The site on this ComF family protein mixes aromatic and aliphatic side chains with lysines, serines and exposed loop backbone. A binder has to cover the greasy parts without leaving buried polar groups short of partners. The starting point is a 67-residue minibinder with two helices.

Target sequence: MLCFKCNNFSLFTFCSKCKKELLDFKIKRRIIEDKLVVYSFYEYSKIKKLLSHKHYLSGYFVLNNLAKFSLKRFDFCLEEKVNIIAVDDDIKSGYSHTSILAKHLQNKNAKALYSAIFKSKNISYKGKSKSFRKANKKGFYLVKKPKYPVILVDDILTTGSTLMQAYKMLKKEKIRVLFAVVLADVKD

Starting binder: LLEMLREMYAGFQDKYDFVKDMYDQAYEVSQQGSTDQIEDDLRRYRNAMKLLRRILRTLKRMIKAAE

The predicted pose of the binder on its target:
């Protein structure tokens, strides 16, 4: 089997050299719209090629290992229970790639809550029309109300528009959002 | 060869368990009031689990043959 990063022979998703390189990251912090704190582990350019796998079956192993190296090791000490909600886009390959990140962020007080929010554009309609799709508002809707404050998770932070849409919807539902975590930030 | 097959099996088993957890949570939501999107997700999770079961069975046979 070949290492997904360097293509040298490997029995594992990443060879030991590439694993060491991927463990050598610095956690960064950014505030979006003066409201939402977002933590990131990688510069997007460093793992861009690896993230291209995210919509395929092979992407599970790549993303699962990246999350183990980063999100699983993220130390946040909370005395209260929280729900971790991944901002899902699509599950083309039969799993949610952002939910892999939520899975690894779990601890004693933090549990992943899958299928809690959906984007309005993910609704499938028989006999679809252009005017119906244009009339649908952008955003998220809440399917299952979390019982505890929320940590949001996404794979890539760009403008922060997706995270802020989820944040604003949850705040409107009177759900406290503590912070967000992403795997990579485009802004160095 | 055998070590590689065992590593692949463990990885696909881990993926199966993850997809099943997502399925179980989506199924709970559907019992409270289903939508077209929840039903689409459930169908996609069921299909993914079906494929993963076939992969795991094939790997199991290959592992036995290599032992």
């Amino acid at each position: 089997m070949l290492c997904f990063k360097c293509n040298n022979f490997s029995l594992f998703t990443f060879c030991s050299k590439c694993k060491k390189e991927l463990l050598d990251f610095k956690i960064k912090r950014r505030i979006i719209e003066d409201k939402l704190v977002v933590y990131s582990f990688y510069e997007y350019s460093k793992i861009k090629k690896l993230l291209s796998h995210k919509h395929y079956l092979s992407g599970y192993f790549v993303l699962n290992n990246l999350a183990k190296f980063s999100l699983k090791r993220f130390d946040f000490c909370l005395e209260e229970k929280v729900n971790i909600i991944a901002v899902d886009d699509d599950i083309k390959s039969g799993y949610s790639h952002t939910s892999i990140l939520a899975k690894h962020l779990q601890n004693k007080n933090a549990k992943a809550l899958y299928s809690a929010i959906f984007k309005s554009k993910n609704i499938s309609y028989k006999g679809k029309s252009k005017s119906f799709r244009k009339a649908n508002k952008k955003g998220f809707y809440l399917v299952k109300k979390p019982k505890y404050p929320v940590i949001l998770v996404d794979d890539i932070l760009t403008t922060g528009s997706t995270l802020m849409q989820a944040y604003k919807m949850l705040k409107k539902e009177k759900i406290r959002v503590l912070f967000a975590v992403v795997l990579a930030d485009v802004k160095d | 060869l055998l070590e590689m097959l065992r590593e692949m099996y463990a990885g696909f088993q881990d993926k199966y368990d993850f997809v099943k957890d997502m399925y179980d949570q989506a199924y709970e939501v559907s019992q409270q009031g289903s939508t077209d999107q929840i039903e689409d997700d459930l169908r996609r999770y069921r299909n993914a689990m079906k494929l993963l079961r076939r992969i795991l069975r094939t790997l199991k046979r290959m592992i036995k043959a290599a032992e």

Every structure and outcome here comes from prediction rather than from experiment.

## Round 1

Phe18Met and Arg44Trp change one position on each binder helix. Phe18, on the first, lies among the target's Tyr60, Tyr95, Ser99, Ile100, Lys103 and Tyr114, while Arg44, on the second, rests on target Ile91. The variant ranks far lower, so the start remains the working design. No reliable pose emerges. Losing the ring or accommodating a bulky tryptophan could be responsible, but the two cannot be separated.

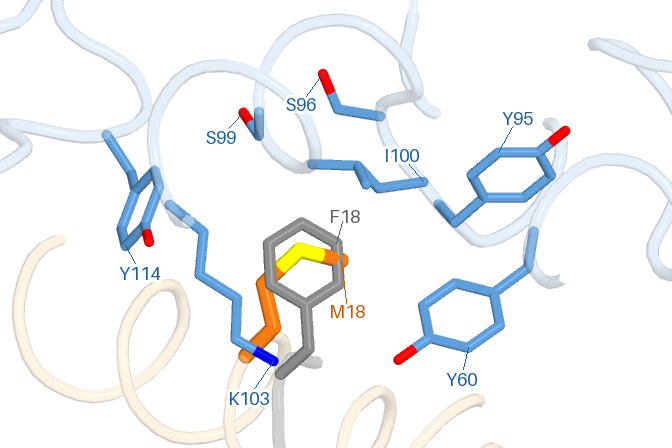
Phe18Met, with the old side chain in gray, the new one in orange and target residues including Tyr60, Ile100 and Tyr114 in blue. Here and below, any dashes link polar atoms that lie close in one sampled model; the discussion ignores those that don't recur across predictions.

## Round 2

Asp41Asn neutralizes a second-helix residue that sits against target Ile91. It ranks higher and enters the working design. Asn41 touches the same isoleucine, so the contacts alone do not explain the gain. Plausibly, an amide costs less to shield from water than a carboxylate.

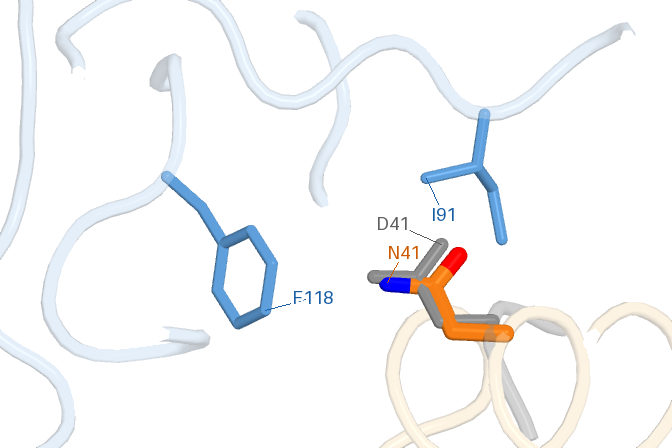
Asp41Asn beside target Ile91 and Phe118.

## Round 3

Glu3Lys, Glu28His and Arg44Val come together. On the first helix, Glu3 grazes target Leu11 and Glu28 forms a salt bridge with target Lys144; Arg44 leans on target Ile91. The ranking is far lower, and the set is discarded. With no dependable pose, the cause is uncertain. Both steep drops so far replace Arg44, although removing the salt bridge could also matter.

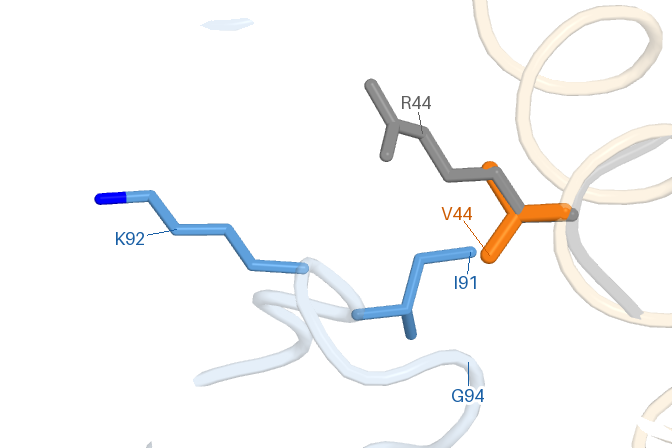
Arg44Val, laid onto the earlier design's pose, near target Ile91, Lys92 and Gly94.

## Round 4

Lys15Phe puts a ring on the first helix where lysine lies against target Tyr60 and Tyr95. The design ranks higher, and Phe15 is carried forward. It keeps both tyrosines and adds target Leu57 and Phe61, a hydrophobic cluster that probably suits phenylalanine better than a charged chain.

Elsewhere, binder loop residue Ser34 meets target Lys126, and its neighbor Thr35 touches target Tyr125 and hydrogen bonds to Tyr141. Binder Glu7 eases away from target Phe12, and binder Asp14 loses a hydrogen bond to target Asn64.

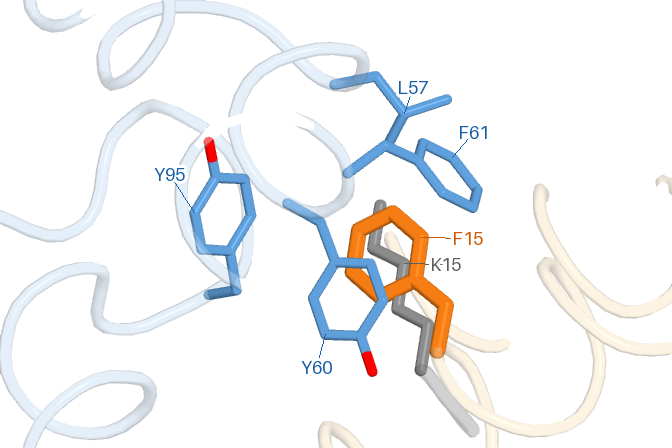
Lys15Phe among target Leu57, Tyr60, Phe61 and Tyr95.

## Round 5

Met4Gln, Glu7Gln and Phe12Tyr alter the early part of the first helix. The old residues touch target Leu11, Phe12 (only faintly) and Phe61, respectively. The ranking hardly moves, and none is kept. Each replacement retains its partner, suggesting a tolerant edge, although the binder loop loses packing against target Tyr125 and Lys126.

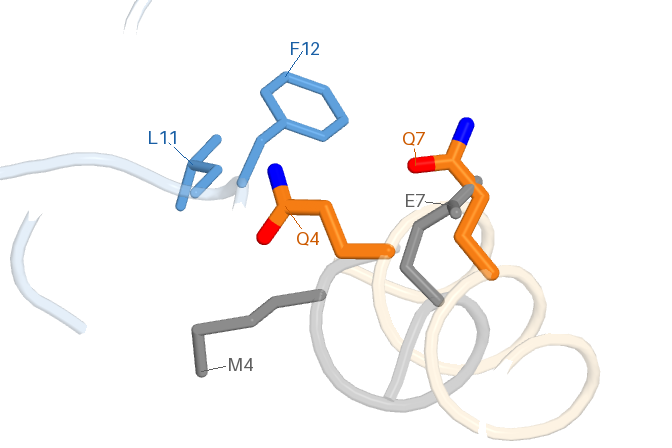
Met4Gln and Glu7Gln by target Leu11 and Phe12.

## Round 6

Phe18Ile shrinks a binder side chain that now contacts target Tyr60, Ser99, Ile100 and Lys103. It ranks about level with the working design, which keeps Phe18. Isoleucine holds on to Ile100 and Lys103, while binder Met22 picks up Ser99. An aromatic ring appears dispensable here.

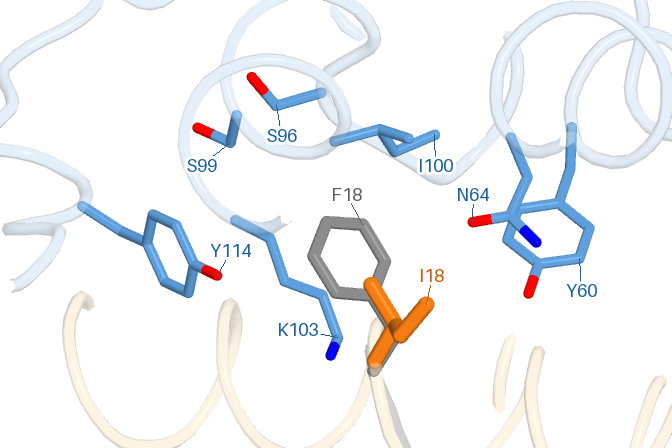
Phe18Ile with target Tyr60, Ser99, Ile100 and Lys103.

## Round 7

Asp14Gln replaces a first-helix residue that hydrogen bonds to target Tyr60 and pairs with the charge of Lys103. The rank is essentially unchanged, and Asp14 stays. Glutamine only brushes Tyr60, and binder Ser34 loses its packing on target Lys126. The aspartate's polar interactions may do little more than repay the cost of displacing water.

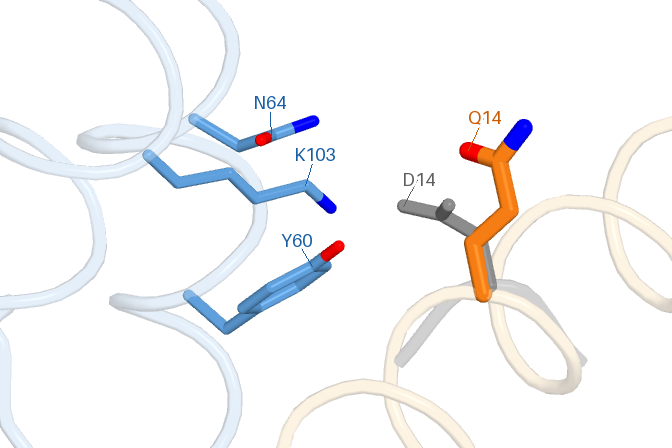
Asp14Gln near target Tyr60, Asn64 and Lys103.

## Round 8

Phe12Tyr, now alone, adds a hydroxyl to the binder ring resting against target Phe61. It ranks about the same and is not adopted. Tyrosine preserves that contact, so either ring seems adequate, even though binder Ser34 again slips from target Lys126.

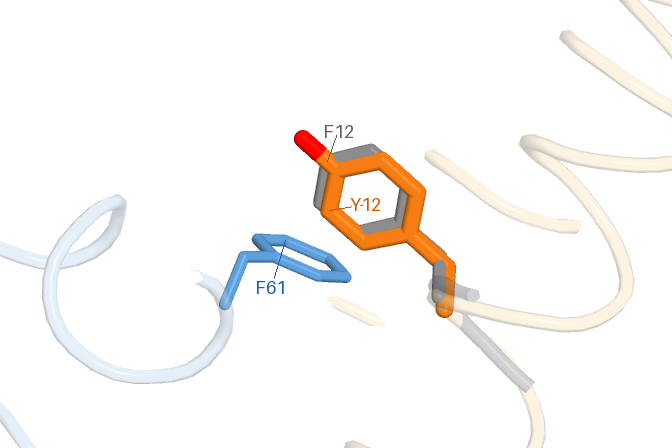
The binder's Phe12Tyr next to target Phe61.

## Round 9

Asp14Phe and Asp21Trp exchange two first-helix acids for aromatics. Asp14 engages target Tyr60 and Lys103, and Asp21 lies against target Tyr114. Neither a rise nor a fall follows, so both aspartates remain. Phe14 scarcely reaches Tyr60, and Trp21 simply inherits Tyr114. The extra bulk apparently finds nothing new to fill.

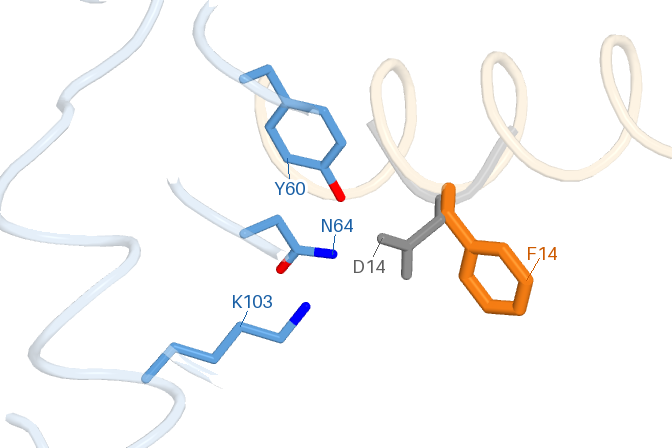
Asp14Phe alongside target Tyr60, Asn64 and Lys103.

## Round 10

Met22His places a polar ring on the first helix, where methionine touches target Tyr95 and Ser96. The ranking holds steady, and the working design is unchanged. Histidine contacts target Ser99 and Tyr114 instead, while binder Tyr45 loses Tyr95, in what looks like an even trade.

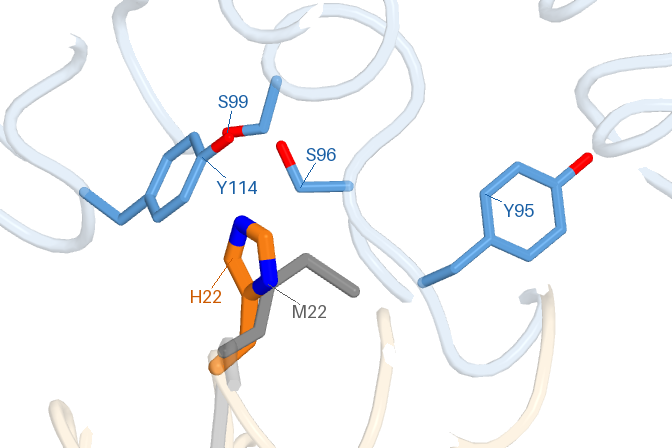
Met22His amid target Tyr95, Ser96, Ser99 and Tyr114.

## Round 11

Met22Leu and Ala26Leu sit one helical turn apart. Met22 contacts target Tyr95 and Ser96, whereas Ala26 only just reaches target Ser115. This pair ranks higher, and both join the working design.

Leu22 lies against target Ser96, Ser99 and Tyr114, and Leu26 extends to target Phe118. Binder Gln37 gains hydrogen bonds to target Asp90 and the Lys119 backbone, plus contact with Ser120, while binder Arg44 loses target Lys92. Filling the space beside Phe118 is a reasonable explanation, though this round isolates neither leucine.

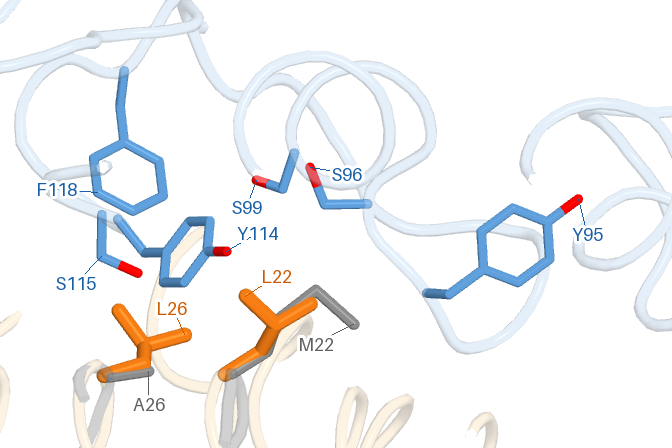
Met22Leu and Ala26Leu with target Ser96, Tyr114, Ser115 and Phe118.

## Round 12

Phe12Tyr accompanies Leu22Met. Binder Phe12 touches target Phe61, and Leu22 touches target Ser96, Ser99 and Tyr114. The result is roughly a tie, and neither is retained. Tyr12 keeps Phe61, while Met22 keeps only Tyr114. Binder Glu7 regains target Phe12, and binder Gln25 loses a hydrogen bond to target Lys144. Since restoring methionine costs so little, Leu26 probably supplies most of the previous gain.

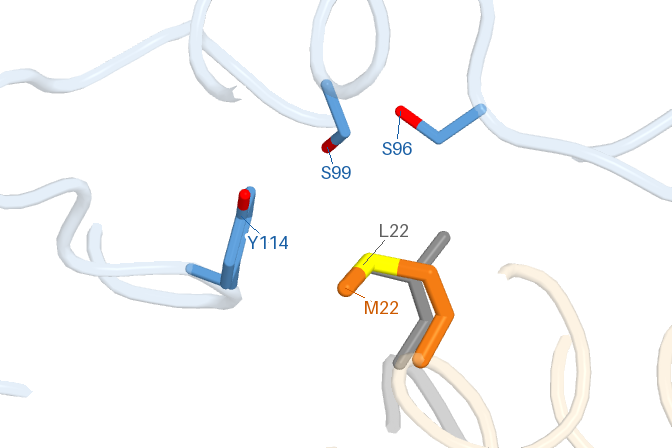
Leu22Met facing target Ser96, Ser99 and Tyr114.

## Round 13

Val29Ala and Gln32Glu change the end of the first helix, and Ala48Met changes the second. Val29 contacts target Val143 and Lys144, Gln32 makes a backbone hydrogen bond to target Ser131, and Ala48 touches target Gly94. Together they rank higher, and all three are carried forward.

Ala29 and Glu32 both hydrogen bond through their backbones to target Arg133, while resting against target Lys144 and Lys130, respectively. Met48 spans target Gly94 and Leu57. Binder Asp21 and Gln25 gain interactions with target Tyr114, though binder Leu22 loses Ser99 and binder Leu51 loses Leu57. The smaller alanine may let the helix end settle, glutamate may suit the basic surroundings, and methionine may extend the hydrophobic patch. Their individual shares are unknown.

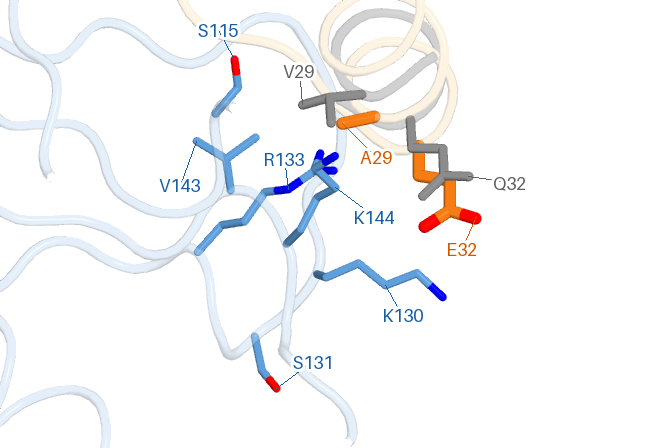
Val29Ala and Gln32Glu near target Lys130, Arg133, Val143 and Lys144.

## Round 14

Leu22Lys introduces a charge where the binder meets target Ser96 and Tyr114. Its rank is comparable, and Leu22 stays. Lysine touches target Ser99 and Tyr114, perhaps using its methylene chain as a substitute for leucine. Binder Phe18, Asp21 and Gln25 give up interactions with Tyr114, while binder Glu32 adds a backbone hydrogen bond to target Ser131.

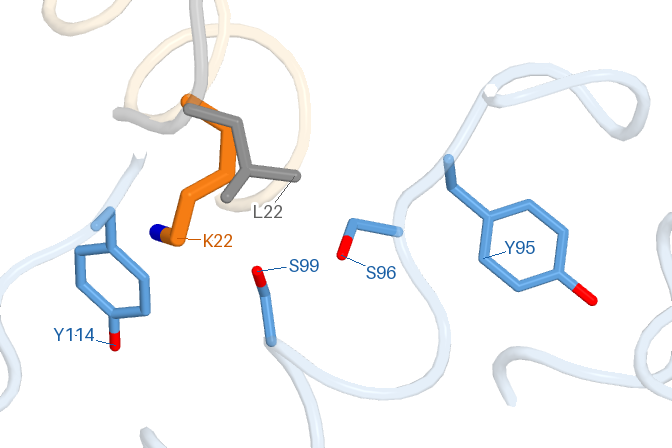
Leu22Lys beside target Tyr95, Ser96, Ser99 and Tyr114.

## Round 15

Gln25Phe removes a first-helix amide that lies against target Tyr114 and hydrogen bonds to its backbone and to Lys144. The variant ranks about even and is set aside. Phe25 contacts target Leu113 and Tyr114, and binder Ala29 parts from Lys144. New nonpolar contact may offset the lost hydrogen bonds.

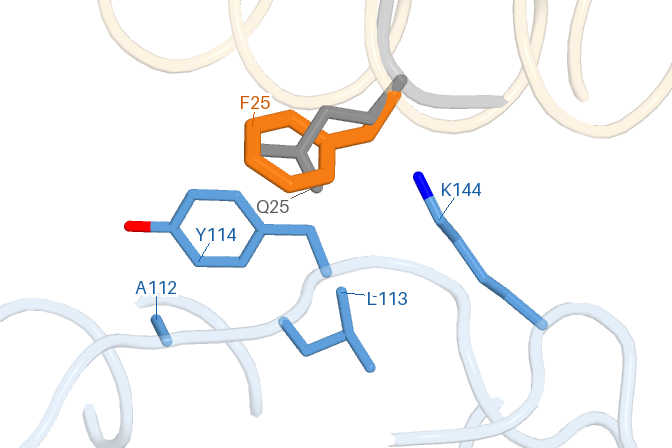
Gln25Phe by target Leu113, Tyr114 and Lys144.

## Round 16

Phe15His changes the binder ring that sits among target Leu57, Tyr60, Phe61 and Tyr95. It ranks lower, so Phe15 remains. Histidine keeps only Tyr60, and binder Gln25 loses its hydrogen bond to the target Tyr114 backbone. Like lysine before it, this smaller, more polar ring seems a poorer match for the cluster.

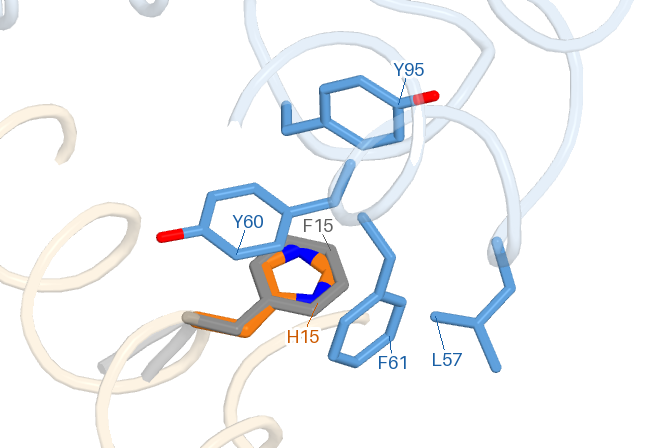
Phe15His among target Leu57, Tyr60, Phe61 and Tyr95.

## What the predictions favor

The best design is the one from round 13, carrying Lys15Phe, Met22Leu, Ala26Leu, Val29Ala, Gln32Glu, Asp41Asn and Ala48Met. It ranks far higher than the start, and its interface is predicted with confidence.

Final binder: LLEMLREMYAGFQDFYDFVKDLYDQLYEASQEGSTDQIEDNLRRYRNMMKLLRRILRTLKRMIKAAE

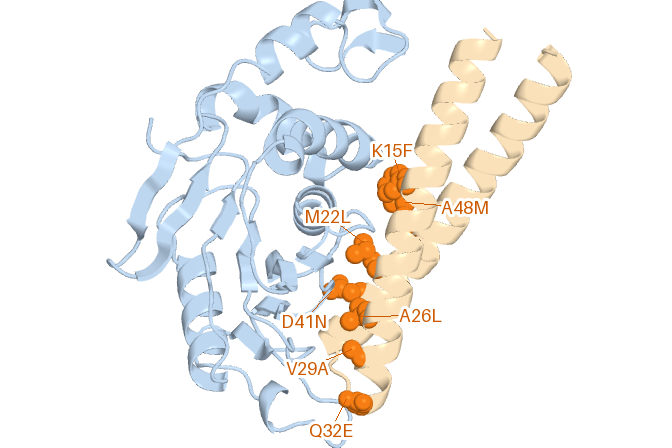
The final complex, with the target in pale blue, the binder in pale orange and side chains that differ from the start as orange spheres.

The clearest preferences, each isolated by a single substitution, are phenylalanine at binder position 15 and neutral asparagine at 41. In the final model, Asn41 hydrogen bonds to the target backbone at Asp89 and Ile91. The predictions also favor leucine at 26, reaching target Phe118, and the combination of a small residue at 29, glutamate at 32 and methionine at 48.

Binder residues 33 to 38 add hydrogen bonds and packing around target Phe118, Ser124, Lys126 and Tyr141, and binder Tyr45 covers target Ile91 and Tyr95, but none of these is tested by substitution. Binder position 18 accepts either phenylalanine or isoleucine, while the changes tried at 4, 7, 12, 14, 21, 22 and 25 appear to make little difference.

For predicted binding, avoid lysine or histidine at 15 and aspartate at 41. Be cautious about replacing binder Arg44 too: both variants that do so rank far lower, although each carries other substitutions.